# Mutating a nanobody against a tail fiber assembly protein

The target is a tail fiber assembly protein from Pseudomonadota, possibly just one domain of it, and the binder is a 114-residue nanobody.

Target sequence: MPDDFDGEPGKARYDGSQWVPYADLGAAKANNQATRDTLLVVAALRIAPLQDASDLGTATDADVATLKAWKQYRVAVSRVDLSSTDIMWPIPPA

Starting nanobody: DVQLQESGGGLVQAGGSLRLSCAASGSISSFLMVGWWRQAPGKEREFVARIFDSTPKELADSVKGRFTISIDSAENTLALQMNRLKPEDTAVYYCFAFRRNAYWGQGTQVTVSS

Structure prediction before any mutation:
């Protein structure tokens, strides 16, 4: 809730769950950078043990498929254009 | 879908403590990652602390030894205990949660006066 927002007409918009300041594009950019960085960390943590299993020759067929899916996800996240205000984040593998 | 609400911010003197809380509209422990980020005026939002998939907690180097992140299962909240606060800790602090989508709270202001 923007408790101290004292906006003029047209200074706020509804994002589907809360009112946000319309002129808050800098905060949106900061969110996007932090989100991408976090999703890259998630992908790295999921990939690491699968990559180890592959490198050691003990990966199952399921491991190989999951590894590929997470690598595809990580690449897609890395290529997201952070300058957009309407980013459609890639959906992570199950 | 998921709503996050921070509380516990305020004005505190250097050396003091604050405890931030983040309430979620679902079980906080169901998320793959939960954490805290902060943003000072004119600066990029920076990582503070996170809990990932029940693995060891991670904190930014600038807050290690002073801040502690935890999940309070009884209250269903993510907490950030902030001790030995410095003026450099002044920022808006944001709760973050991830399951399939990323969710951000509105932020809570922490101001550390000298």
């Amino acid at each position: 809730m923007p408790d101290d927002f004292d906006g003029e007409p047209g200074k706020a918009r509804y994002d589907g769950s809360q009112w946000v300041p319309y002129a808050d594009l800098g905060a949106a950019k900061a969110n996007n950078q932090a989100t991408r960085d976090t999703l890259l960390v998630v992908a790295a943590l999921r990939i690491a043990p699968l990559q180890d299993a592959s490198d050691l020759g003990t990966a199952t067929d399921a491991d190989v498929a999951t590894l590929k899916a997470w690598k595809q996800y990580r690449v897609a996240v890395s290529r997201v254009d952070l300058s957009s205000t309407d980013i459609m984040w890639p959906i992570p593998p199950a | 879908d998921v709503q996050l609400q921070e509380s516990g911010g305020g004005l505190v003197q250097a050396g003091g403590s604050l405890r931030l809380s983040c309430a979620a509209s679902g079980s906080i422990s169901s998320f793959l990652m939960v954490g805290w980020w902060r943003q000072a005026p004119g600066k990029e939002r920076e990582f503070v602390a996170r809990i990932f998939d029940s693995t060891p907690k991670e904190l930014a180097d600038s807050v290690k030894g002073r801040f502690t992140i935890s999940i309070d299962s009884a209250e269903n909240t993510l907490a950030l205990q902030m001790n030995r606060l410095k003026p450099e800790d002044t920022a808006v602090y944001y709760c973050f949660a991830f399951r399939r989508n990323a969710y951000w709270g509105q932020g809570t202001q922490v101001t550390v006066s000298s």

Residues are numbered sequentially along each chain, without an antibody numbering scheme. All structures and binding effects here are computed predictions, not laboratory measurements.

The nanobody starts out lying along a target helix. Its framework residues W37, R45 and W104 cover the target's A30, N31 and A34, with R45 hydrogen bonding to N31 and W104 to T35. Further along, M33 in CDR1 meets the target's T38 and V42. In CDR2, F52 rests against V42 and L45, and D53 forms a salt bridge with R46. In CDR3, F96 touches T38, while F98 reaches L39, V42 and the target's loop residue P92.

## Round 1: F98->Y

The binder's F98 sits against the target's L39, V42 and P92. The tyrosine variant shows essentially unchanged predicted binding. Its pose is too uncertain to read contacts from, so this is only weak evidence that an added hydroxyl is tolerated. F98 stays.

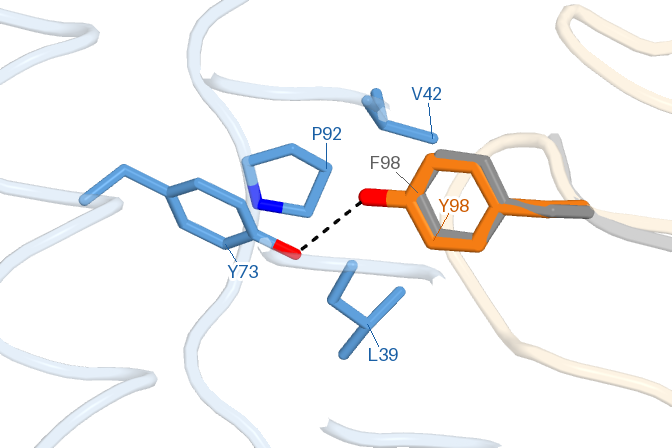
F98->Y near the target's L39, V42, Y73 and P92, with the old side chain gray, the new one orange and target residues blue. These views use one predicted model apiece and draw its polar contacts as dashes; the text follows the consensus of the predictions, so the two can differ.

## Round 2: R100->F

R100, in CDR3, only grazes the target's I91 and P92. The binder with phenylalanine is predicted to be comparable to the starting design. It cannot be placed reliably, leaving open whether the ring finds a partner, and the mutation is not kept.

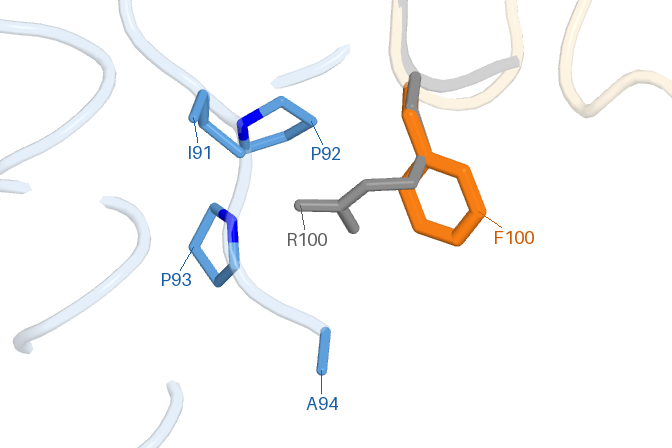
R100->F beside the target's I91, P92, P93 and A94.

## Round 3: A102->P

A102, also in CDR3, makes marginal contact with the target's T35. The predicted verdict on proline is beneficial, and it is carried forward. Its ring nestles against both T35 and W89, linking the target's helix and loop. Proline often stacks well on tryptophan, and its restricted backbone may also steady CDR3.

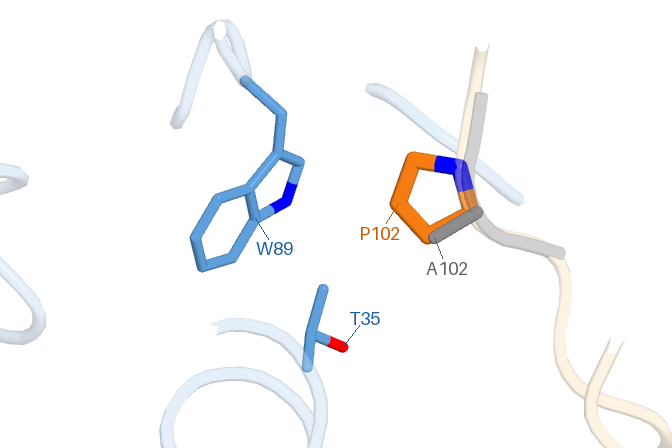
A102->P with the target's T35 and W89.

## Round 4: M33->L + N101->L

The binder's M33 lies against the target's T38 and V42, while its N101 brushes I91. The double variant shows improved predicted binding and becomes the best design so far. L33 keeps both helix contacts, and L101 sits more fully against I91. Leucine suits these largely nonpolar surfaces, but this round alone cannot say which mutation matters.

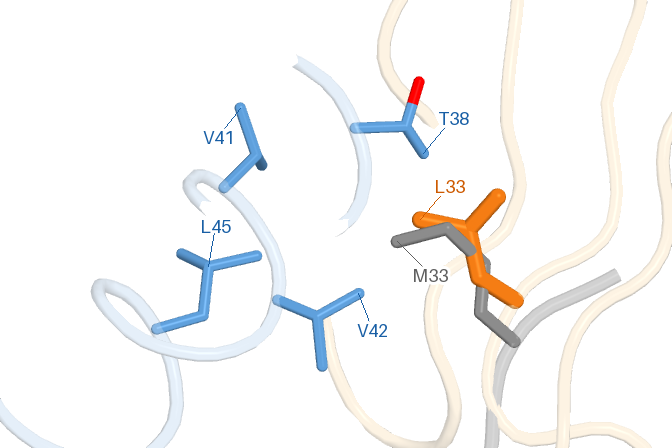
M33->L among the target's T38, V41, V42 and L45.

## Round 5: F98->G

This mutation removes the binder's ring from the target's L39, V42 and P92. With glycine, the binder is predicted to be far weaker than the best design so far, and no dependable pose emerges. Glycine probably leaves a hydrophobic gap and loosens CDR3, whereas tyrosine at least preserves the ring. F98 is retained.

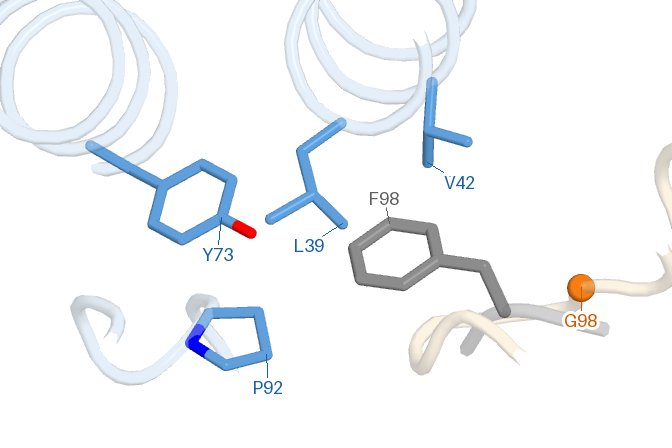
F98->G near the target's L39, V42, Y73 and P92.

## Round 6: P56->L

P56, in CDR2, has no consistent contact with the target. Leucine comes out as beneficial in the prediction and joins the design. It just reaches the target's L45, a touch too light to explain the gain by itself. Replacing proline might also let CDR2 settle differently.

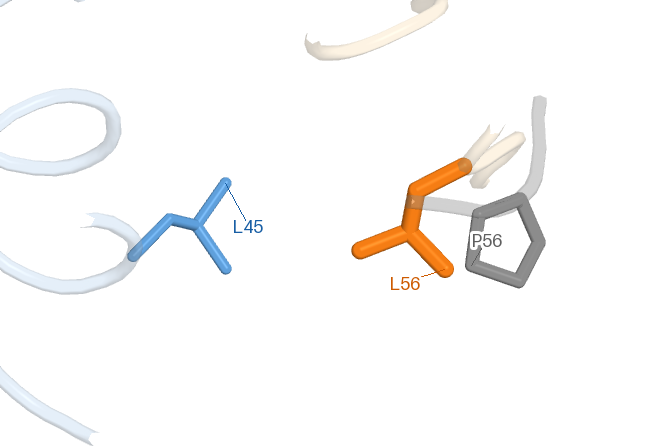
P56->L beside the target's L45.

## Round 7: P102->H

The binder's P102 rests on the target's T35 and W89. The histidine variant shows greatly reduced predicted binding and is dropped. H102 still touches both residues, although neighboring L101 loses the target's I91. Reaching the same partners seems insufficient: a larger, more polar ring without proline's backbone constraint may distort the loop.

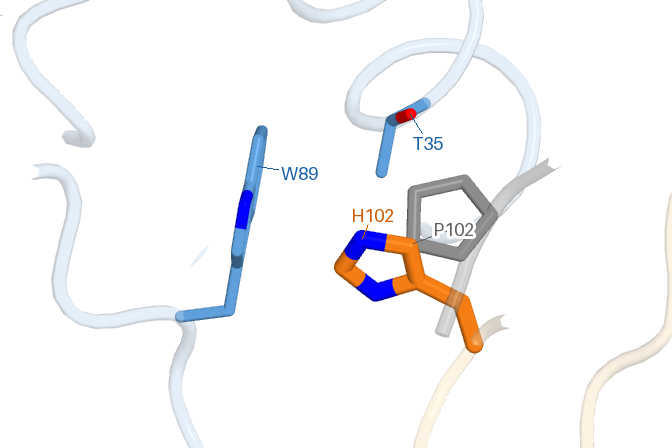
P102->H with the target's T35 and W89.

## Round 8: D53->T + F98->M

In the best design so far, D53 only skims the target's R46, while F98 contacts L39, V42 and P92. The binder with both mutations is predicted to be weaker, so neither is kept.

T53 and M98 keep the same partners, but the pose shifts. The binder's R100 gains a hydrogen bond to the backbone of the target's P92, and P102 comes away from W89. Either the lost charge or the swap of a rigid ring for a flexible chain could be responsible.

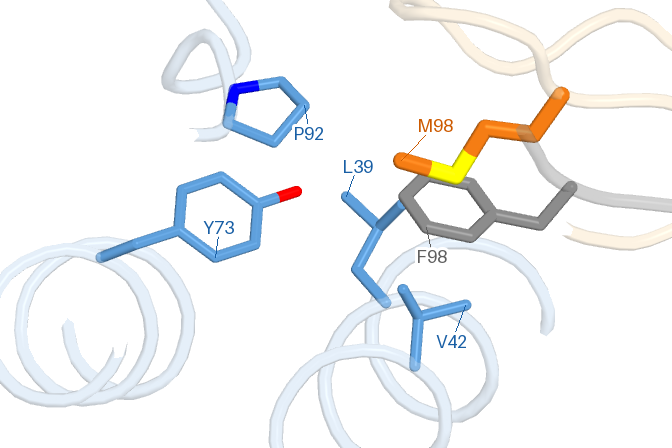
F98->M near the target's L39, V42, Y73 and P92.

## Round 9: L33->D

The binder's L33 covers the target's T38 and V42. Aspartate is predicted to be detrimental, and leucine stays. D33 holds only V42, and the binder shifts, bringing its W37 against the target's A34. A short, charged side chain probably covers this patch poorly and is costly to pull out of water.

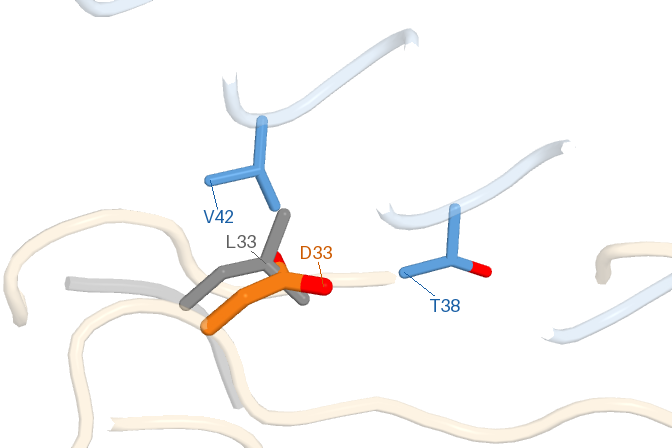
L33->D against the target's T38 and V42.

## Round 10: R100->I

The binder's R100 lightly touches the target's P90, I91 and P92. The isoleucine variant shows about the same predicted binding and is not adopted. I100 does settle against I91, but given the similar result with phenylalanine, extra hydrophobic surface here appears to offer little.

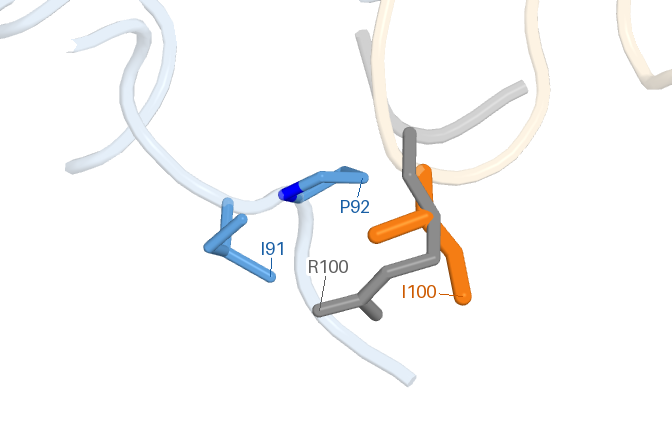
R100->I beside the target's I91 and P92.

## Round 11: L33->M

This mutation restores the original methionine where L33 meets the target's T38 and V42. The resulting binder is predicted to be weaker than the best design so far, which keeps its leucine. In this setting M33 touches V42 but misses T38, as aspartate does. Hydrophobicity alone therefore seems insufficient, and leucine's compact, branched shape probably fits better.

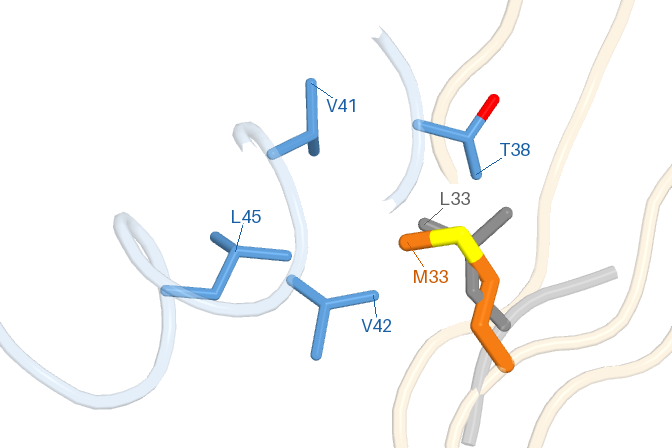
L33->M among the target's T38, V41, V42 and L45.

## Round 12: L101->F

The binder's L101 leans on the target's I91. The predicted effect of phenylalanine is inconsequential, so L101 remains. F101 has the same single partner, suggesting that there is room for a ring but little more for it to gain.

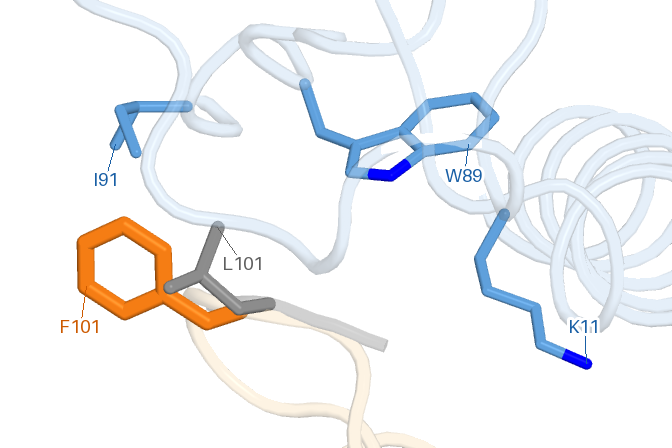
L101->F near the target's K11, W89 and I91.

## Round 13: L101->N

Here the original asparagine replaces the leucine that contacts the target's I91. The variant shows roughly unchanged predicted binding, and the design stays as it is. N101 only grazes I91, so close contact there seems dispensable. Together with round 11, this points to M33->L as the source of the gain in round 4.

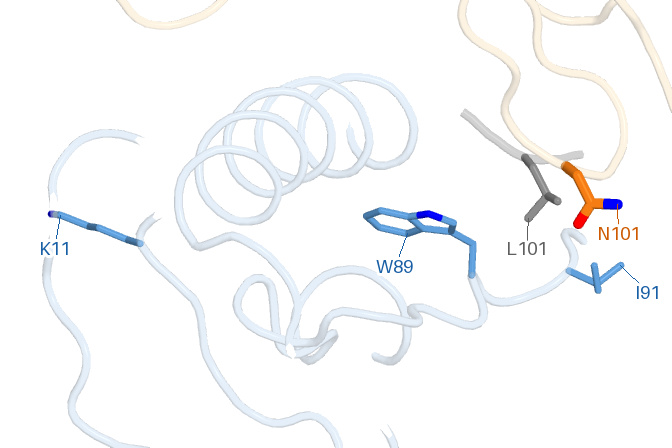
L101->N near the target's K11, W89 and I91.

## Round 14: F52->G + R99->K

The binder's F52 spans the target's V42, L45 and R46, while R99 in CDR3 has only a glancing contact with P92. With both mutations, the binder is predicted to be far weaker, and the pair is discarded. G52 makes no lasting contact, while K99 keeps both the charge and the light touch. Losing the ring is the likelier cause, though neither mutation is tested alone.

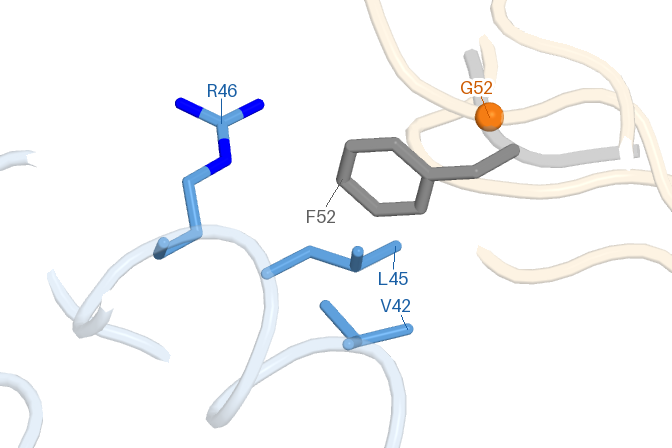
F52->G with the target's V42, L45 and R46.

## Round 15: L32->F + R50->W

L32, in CDR1, sits against the target's V42, and R50, in CDR2, just brushes V41. The predicted verdict is strongly detrimental, and neither mutation is carried forward.

F32 reaches V42, W70 and P92, and W50 presses on V41, but the pose moves. The binder's W37 picks up A34, and F96 and F98 pick up T35, while F98 loses V42 and L101 loses I91. One or both larger rings may push the binder out of its preferred position despite the added contacts.

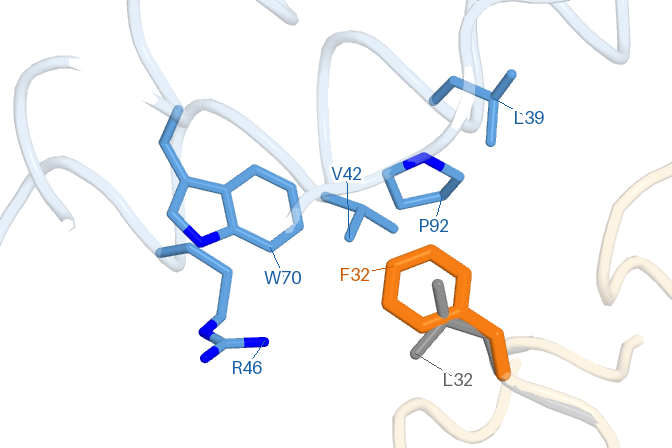
L32->F, with the old binder laid onto the new pose, near the target's L39, V42, R46, W70 and P92.

## Round 16: P102->Y

Tyrosine replaces the proline lying against the target's T35 and W89. The variant shows sharply reduced predicted binding and is set aside. No trustworthy pose is available, but the result echoes histidine: the site may be too tight for an aromatic ring, or CDR3 may depend on proline's rigidity.

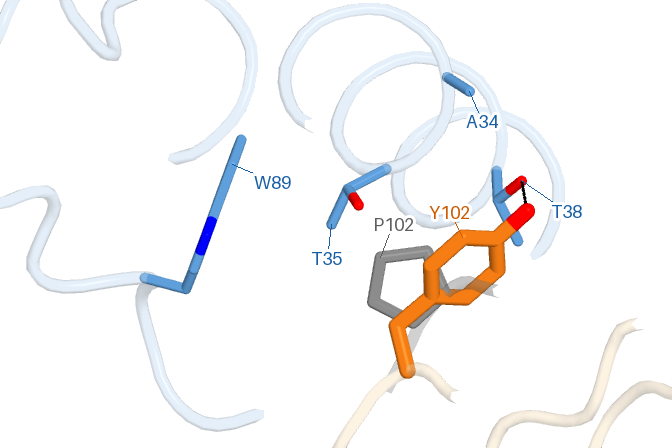
P102->Y near the target's A34, T35, T38 and W89.

## Round 17: F96->I + R99->N

The binder's F96 contacts the target's T38, and R99 skims P92. The binder with this pair is predicted to be weaker than the best design so far, so both originals stay.

I96 still meets T38, while N99 has no stable partner. The binder's W37 trades T38 for A34 and D37, and R100 hydrogen bonds to the backbone of P92, but L32 loses V42 and L101 loses I91. This repacking may explain the decline, which cannot be assigned to either mutation alone.

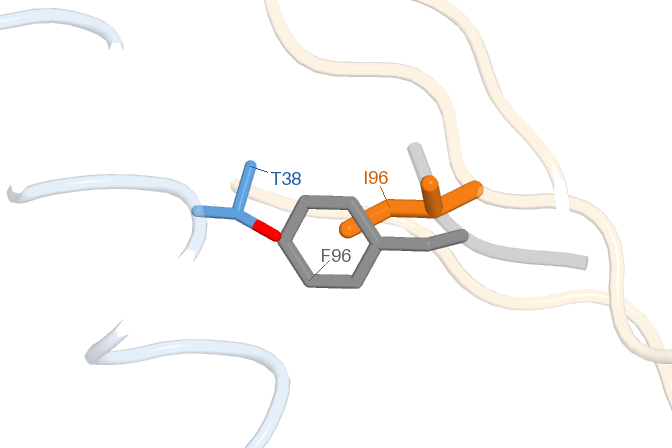
F96->I against the target's T38.

## Round 18: L101->I

Isoleucine moves the branch point of the side chain resting on the target's I91. Its predicted effect is negligible, and L101 is kept. I101 makes only faint contact with I91, further suggesting that this position contributes little.

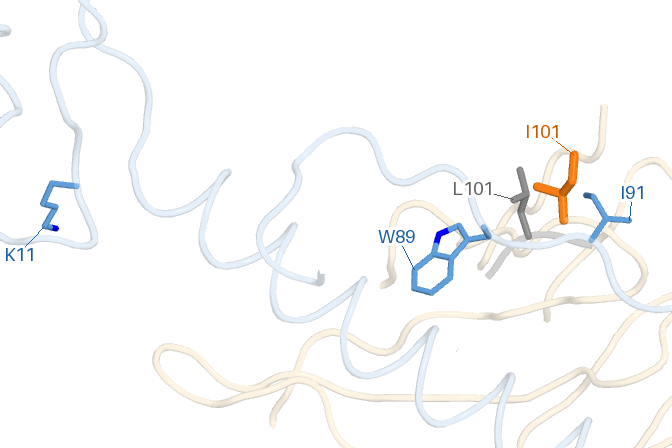
L101->I near the target's K11, W89 and I91.

## Round 19: P102->A

The original alanine returns in place of the proline that touches the target's T35 and W89. The variant shows reduced predicted binding, so proline stays. A102 loses W89 and only grazes T35, and L101 slips off I91. Since a smaller residue and two larger ones all fare worse, proline probably supplies the best combination of size and backbone shape among them.

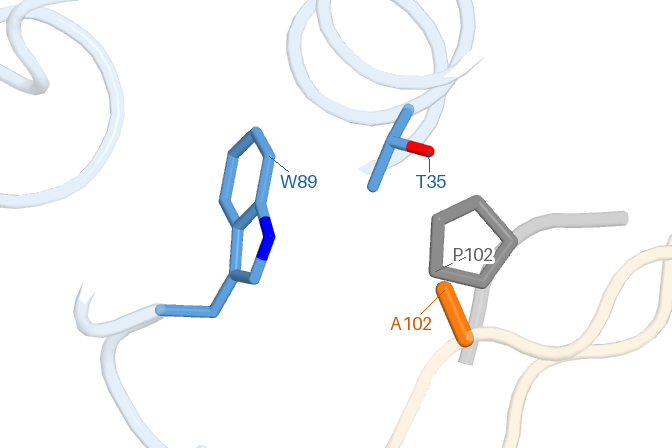
P102->A with the target's T35 and W89.

## The resulting design

The best design overall is the one from round 6, carrying M33->L + P56->L + N101->L + A102->P. It is predicted to bind far better than the starting nanobody, with moderate confidence in the modelled interface.

Final sequence: DVQLQESGGGLVQAGGSLRLSCAASGSISSFLLVGWWRQAPGKEREFVARIFDSTLKELADSVKGRFTISIDSAENTLALQMNRLKPEDTAVYYCFAFRRLPYWGQGTQVTVSS

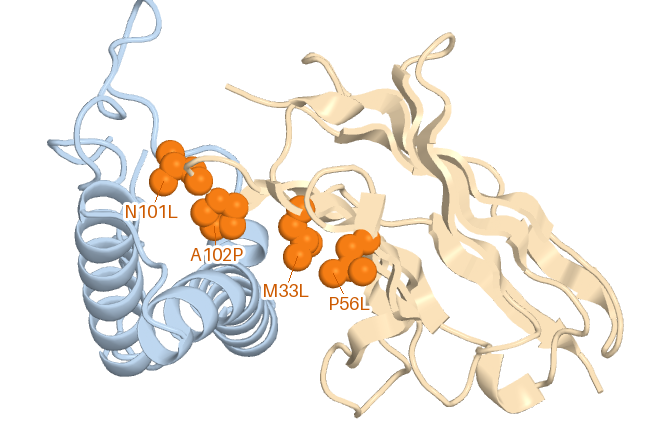
The whole final complex, with the target pale blue, the binder pale orange and the side chains that differ from the start as orange spheres.

## What this target wants from a binder

The predictions favor closely fitted, nonpolar coverage of the target helix around T38, L39, V42 and L45. V42 is the hub, touched by the binder's L32, L33, F52 and F98. Leucine is preferred to methionine or aspartate at binder position 33, and position 98 appears to need a substantial side chain, with phenylalanine the best supported. F52 and F96 look worth keeping, though they are only changed in paired mutations.

Where the target's T35 meets W89, the predictions favor proline at binder position 102. They also prefer leucine to proline at 56, for less clear reasons. The framework's R45 and W104 supply hydrogen bonds to the target's N31 and T35 in both the starting and final models, but their importance is untested.

Binder positions 100 and 101 tolerate varied side chains, and extra contact with the target's I91 brings no clear predicted gain. The changes to avoid are stripping the ring from 98 and probably 52, placing an aromatic residue at 102, and enlarging 32 and 50 together. On this surface, the predictions favor a snug fit over simply adding contacts.